Biochemist: The target is a DUF4258 domain-containing protein from Fervidobacterium thailandense: MTNSDTKLKNDEGGEVSEIYINRLGRLILLTPHTFQRMIERSIMLDELVEMLESGGSKAILQKSGRIRITDGRITAILQLSFGALYVVTVFKNE

The starting minibinder is: NEEEEEVEIDLSDLAEILDILLNNDNVDAEIFELFISLLAMLKSGKIDIETVRRILEEYAKENPEKRRVVRFFYRFFRRLASR

Modelled complex:
Amino acid sequence: MTNSDTKLKNDEGGEVSEIYINRLGRLILLTPHTFQRMIERSIMLDELVEMLESGGSKAILQKSGRIRITDGRITAILQLSFGALYVVTVFKNE
Amino acid sequence: NEEEEEVEIDLSDLAEILDILLNNDNVDAEIFELFISLLAMLKSGKIDIETVRRILEEYAKENPEKRRVVRFFYRFFRRLASR
């Protein structure tokens, strides 16, 4: 059963989560590290998506190239990298 | 306190900016920083749209491979200034 072992190992590799955000017209990417951080902070993925799709959310462009998006309750920090938009940090505002 | 090199925009403007940045070749740190600087100065009233046009025209003259992305940025600035 050598082939089964090899197949299972290859298929179960680590993954980046891809989420389509209609208001941005593109995918955002979450690394396993960022996703784990959200779990630790009790932030559901649906809460992040809802914030990004909200008509009331504002974006702050930083000269460093980071993008901060918030609706006043949840904030996400994004980074453009190699044609993709990565989520760096998500946190609940106090 | 607005302490640092940042500018607030709504998400529809962000989506347009992202389209320009991600769908054009020859976008590098230099033109990105120029874009952010011009955006911040235009929104704060330190420069007007005609000054933006002149700066971008000079940049495109010195960097002809970036002329396309400069045109997209200028169109964005014109729409922003007209509101």

Where do they meet?

Structural biologist: The binder's strand pairs with the target's backbone around A59 and L61. Its first helix covers target L24, R26, I67, I69 and L80, and its second lies by target K63 and G65. All structures and binding changes here are computed, and none is confirmed by measurement.

Biochemist: Claim: the binder mutant E8K+L21K+F32K binds better than the start. Agree or disagree?

Structural biologist: Disagree; it is predicted to bind far worse. Binder E8 lay against target K58 and I60, L21 grazed L80, and F32 covered G65. Added positive charge may suit this lysine-bearing surface poorly, but the mutant has no reliable pose to inspect.

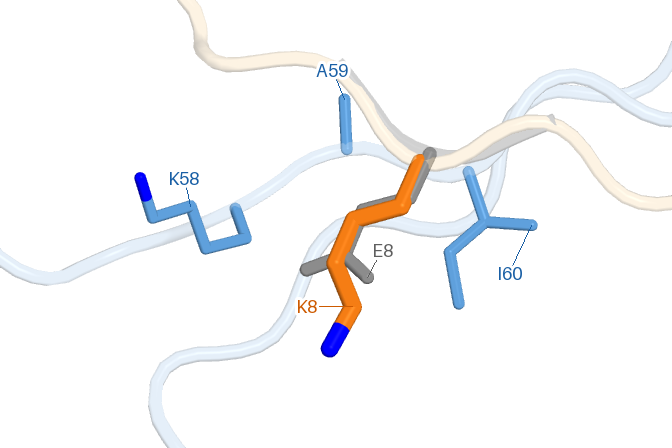
E8K near target K58, A59 and I60, with the old side chain gray, the new one orange and target residues blue. Throughout, dashed lines are the polar contacts of just the one model drawn; some don't hold up in repeat predictions, and the text doesn't count them.

Biochemist: Would E5Q+L22Y+F32D strengthen the grip?

Structural biologist: No, the predicted grip is much weaker. Binder Q5 loses the backbone hydrogen bond to target K63, Y22 leaves target L80, and D32 gives up the ring's contact with target G65. Binder I36 and S37 also lose contacts, suggesting a loosened second helix.

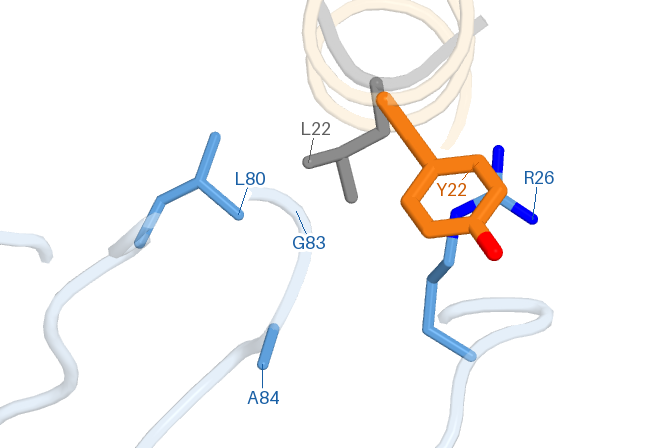
L22Y near target R26, L80 and G83.

Biochemist: What does E5P+L14I+F35V do to affinity?

Structural biologist: It sharply reduces predicted affinity. Proline has no amide hydrogen, and binder position 5 loses its backbone bond to target K63. Binder I14 trades target L24 and I69 for L61, while V35 loses a faint touch on that same leucine.

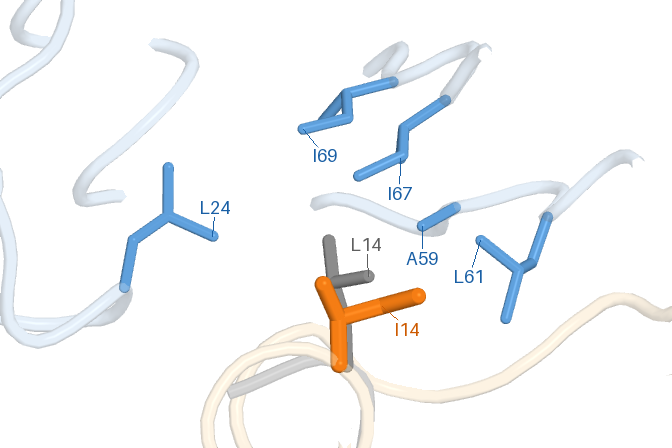
L14I among target L24, A59, L61, I67 and I69.

Biochemist: Will the target be bound less tightly after E5M+L14A+L22H?

Structural biologist: Yes, less tightly in the prediction. Binder M5 keeps the backbone bond, but A14 is too short to reach target L24, I67 and I69, and H22 loses target L80. Lost hydrophobic packing is the likely cost.

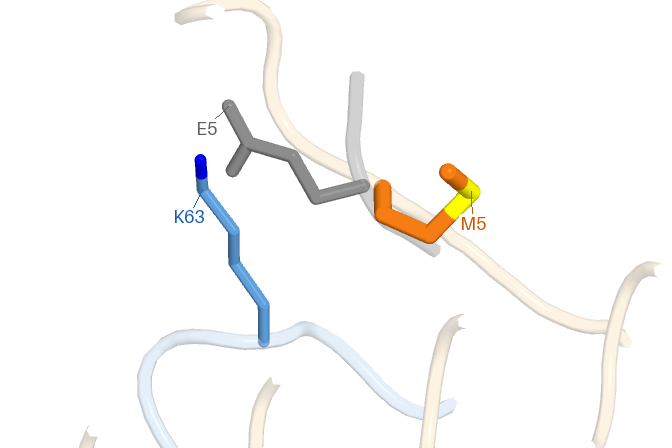
E5M beside target K63.

Biochemist: What does V7A+L11N+L21I do to the strength of the complex?

Structural biologist: It is predicted to weaken it. Binder A7 keeps the strand pairing, and I21 rests on target L80. Binder N11 hydrogen-bonds to the backbone of target S54 and S57 but leaves K58 and I69, perhaps a poor exchange for leucine's packing.

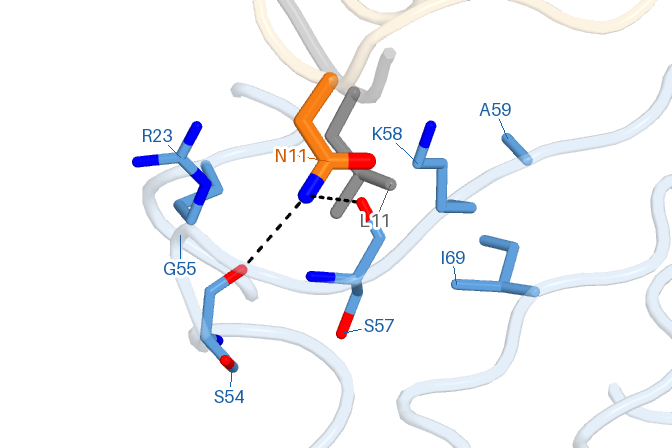
L11N near target S54, S57, K58 and I69.

Biochemist: Claim: L18A+F32Y makes a better binder. Agree or disagree?

Structural biologist: Disagree; the prediction is about equal. Binder A18 loses target L80 and L85, while Y32 stays on target G65, adds K63 and hydrogen-bonds to the Q62 backbone. A loss and a gain may cancel, or both may be minor.

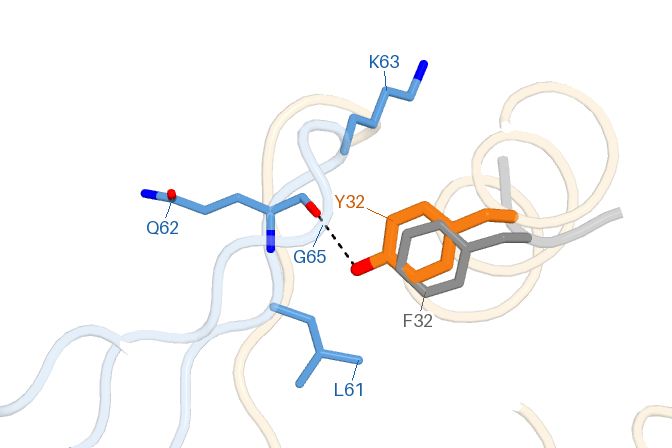
F32Y near target Q62, K63 and G65.

Biochemist: Would I9Q+F32R+S37L tighten the grip?

Structural biologist: No, the modelled grip weakens greatly. Binder Q9 keeps its backbone bond but stops packing against target A59 and L61, and L37 cannot hydrogen-bond to target K63. Binder R32 bonds to the backbone of target K63 and S64, apparently without compensating.

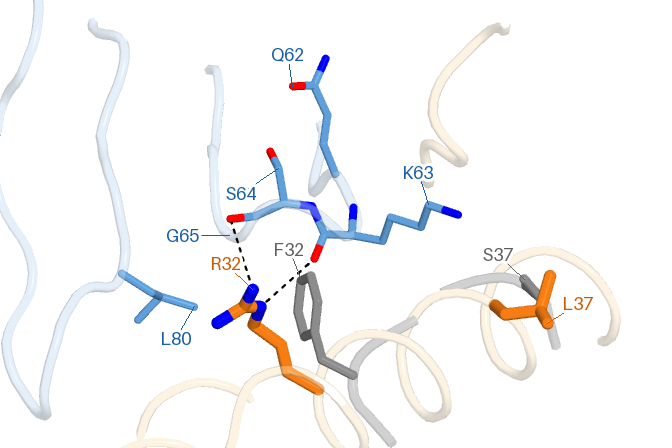
F32R and S37L near target K63, S64 and G65.

Biochemist: How does E6I+L18F+L21M affect affinity?

Structural biologist: Predicted affinity falls steeply. Binder F18 gains target L24 and I67, while L80 passes from it to binder M21. Binder I6 loses target I60 and the hydrogen bond to Q62, and binder E5 loses its backbone bond, so the strand's end seems to fray.

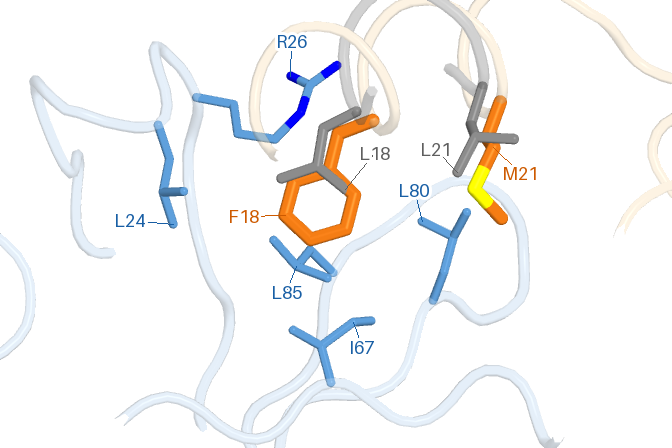
L18F and L21M near target L24, R26, I67 and L80.

Biochemist: Will L14M+L21F leave the target less tightly bound?

Structural biologist: Yes, that is the prediction. Binder F21 sits more fully on target L80, but M14, like isoleucine earlier, exchanges target L24 and I69 for L61. Shape may matter here as well as hydrophobicity.

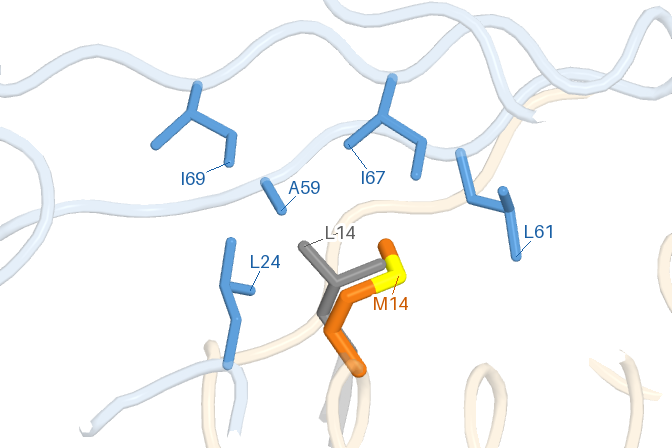
L14M among target L24, L61, I67 and I69.

Biochemist: What does L18W+L21K+L22F do to the complex?

Structural biologist: It weakens it greatly, by prediction. Binder W18 adds target L24 and I67, K21 brings a charge against target L80, and F22 retains only target G83. Binder L14 and F32 lose contacts too, so the bulky rings may be displacing their neighbors.

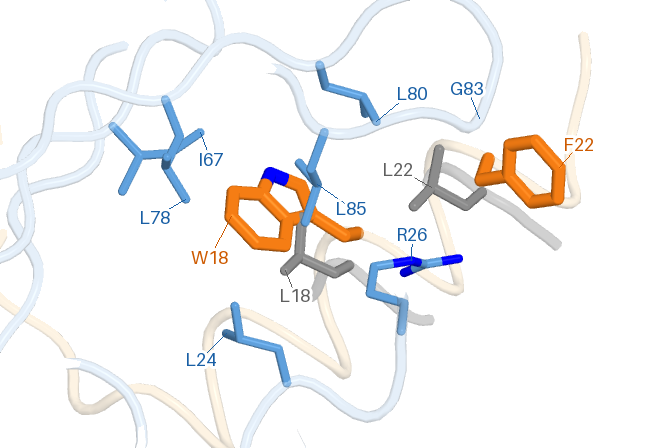
L18W and L22F near target L24, R26, L80 and G83.

Biochemist: Claim: E6D+L18F improves binding. Agree or disagree?

Structural biologist: Disagree; computed binding is worse. Binder F18 again adds target L24 and I67, but the shorter D6 loses target Q62, and binder E5 again loses its backbone bond. Either substitution could be responsible.

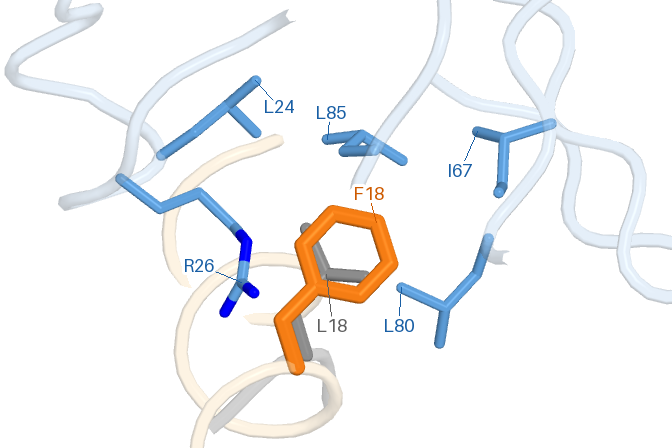
L18F among target L24, R26, I67, L80 and L85.

Biochemist: Would E6I+L11Y+D19Y strengthen the hold?

Structural biologist: No, the predicted hold weakens. Binder Y11 shifts from target S57 and K58 toward R23, L24 and the L52 backbone. Binder I6 cannot hydrogen-bond to target Q62, and Y19 forfeits the salt bridge to target R26, so polar losses may contribute.

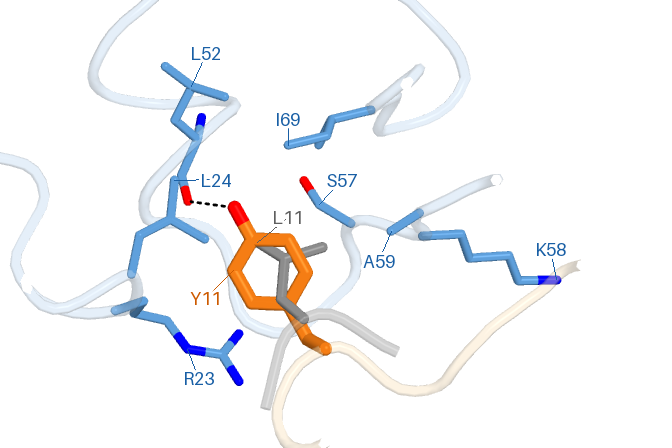
L11Y near target R23, L24, L52 and I69.

Biochemist: What happens to affinity with V7A+E8I+L18M?

Structural biologist: It is predicted to drop. Binder A7 and M18 keep their predecessors' contacts, while I8 only brushes target K58 and I60. Removing an acid beside that lysine may hurt, as may alanine's weaker strand preference.

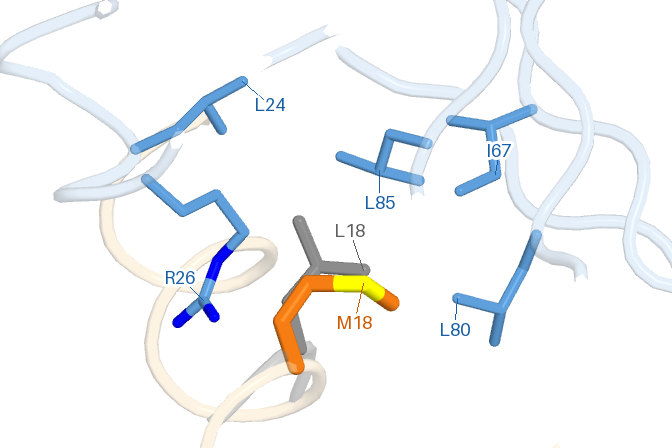
L18M near target R26, L80 and L85.

Biochemist: Will the target be held less tightly after S12D+I36V?

Structural biologist: No, more tightly in the prediction, so this becomes the best design so far and both substitutions carry forward. Binder S12 had no lasting contact, whereas D12 forms a salt bridge with target R23. Binder V36 keeps target L61 and K63; binder L11 gains target L52, and L14 loses target A59. The new charge pair is a plausible cause, though it is not tested alone.

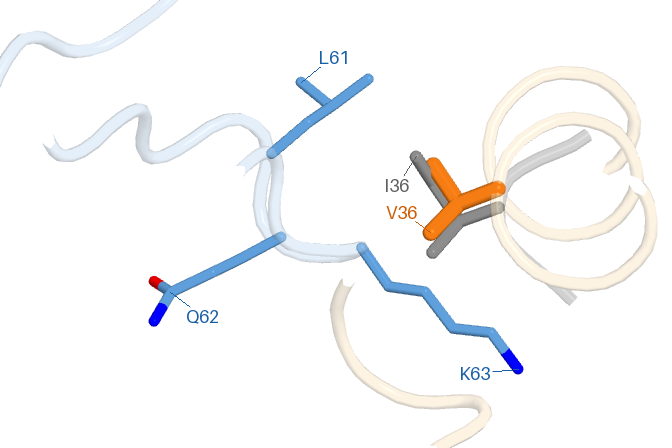
I36V near target L61, Q62 and K63.

Biochemist: What does E5D+E6Q+S37E do to that complex's strength?

Structural biologist: Nothing notable is predicted, so these substitutions are not kept. Binder Q6 preserves the hydrogen bond to target Q62. Binder D5 adds a salt bridge to target K63, and E37 replaces serine's hydrogen bond with another. The acids may be competing for one lysine.

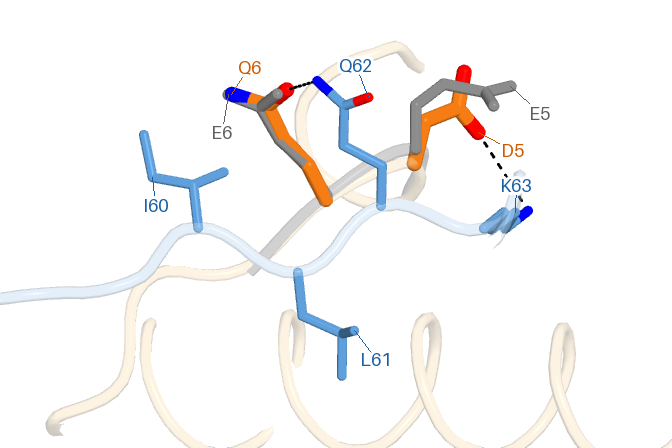
E6Q and E5D near target I60, Q62 and K63.

Biochemist: Claim: L14F+E33V beats the best design so far. Agree or disagree?

Structural biologist: Disagree; it is expected to bind worse. Binder F14 keeps leucine's partners and adds target A59 and L61, but binder I17 and F32 both lose that L61 contact, which suggests crowding. Binder V33 still touches target K63, now without a complementary charge.

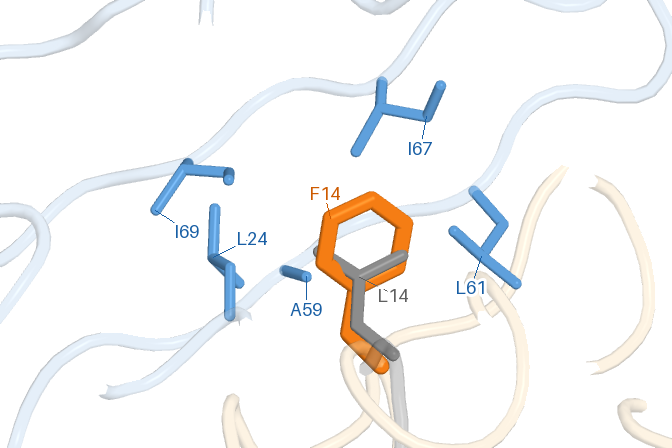
L14F among target L24, A59, L61, I67 and I69.

Biochemist: Would D19G+L21S+E33M strengthen the grip?

Structural biologist: No, predicted binding stays roughly where it was. Binder G19 loses the salt bridge to target R26, though binder N23 now hydrogen-bonds to that arginine. Binder S21 largely withdraws from target L80, and M33 stays against target K63. These positions seem fairly tolerant.

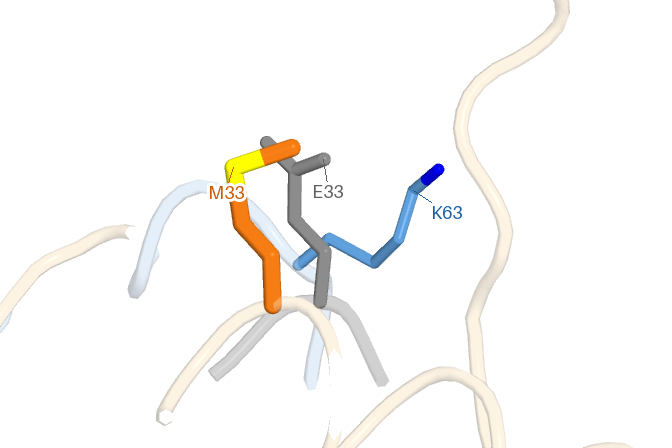
E33M beside target K63.

Biochemist: What does E5D+E6Q+L21V do to affinity?

Structural biologist: It raises predicted affinity, and all three are kept. Binder D5 again adds a salt bridge to target K63, and Q6 holds target I60 and Q62. The smaller binder V21 eases off target L80, which binder F32 now reaches. E5D+E6Q gave no predicted gain alongside S37E, so L21V, keeping S37, or both probably make the difference.

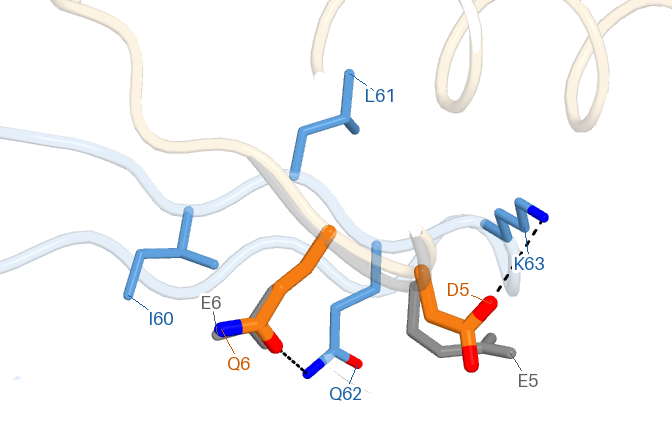
E6Q and E5D near target I60, Q62 and K63.

Biochemist: Which design is best overall?

Structural biologist: That last mutant, which carries E5D+E6Q+S12D+L21V+I36V. It has a confidently modelled interface and is predicted to bind far better than the start.

Its sequence is: NEEEDQVEIDLDDLAEILDIVLNNDNVDAEIFELFVSLLAMLKSGKIDIETVRRILEEYAKENPEKRRVVRFFYRFFRRLASR

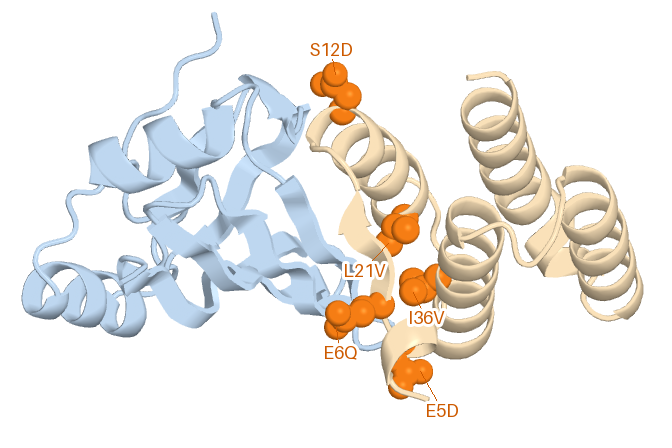
The final complex, with the target pale blue, the binder pale orange and side chains that differ from the start as orange spheres.

Biochemist: So what does this target want from a binder?

Structural biologist: The predictions favor a paired strand, well-fitted hydrophobic side chains and acids beside basic residues. Binder positions 5, 7 and 9 bond to the backbone of target K63, L61 and A59, with I9 adding nonpolar packing and glutamine or glutamate at 6 reaching target Q62. Binder leucines 11, 14, 18 and 22 cover the patch around target L24, I67, I69 and L80. Binder position 32 suits an aromatic ring over target G65, and valines fit at 21 and 36. Binder aspartates 5 and 12 pair with target K63 and R23.

The predictions argue against charge at binder position 32, large rings at 18 or 22, replacing L11 or L14, and losing the hydrogen bond to target Q62. Every mutant combines substitutions, so these preferences are inferences, but extra contacts alone often bring no predicted gain.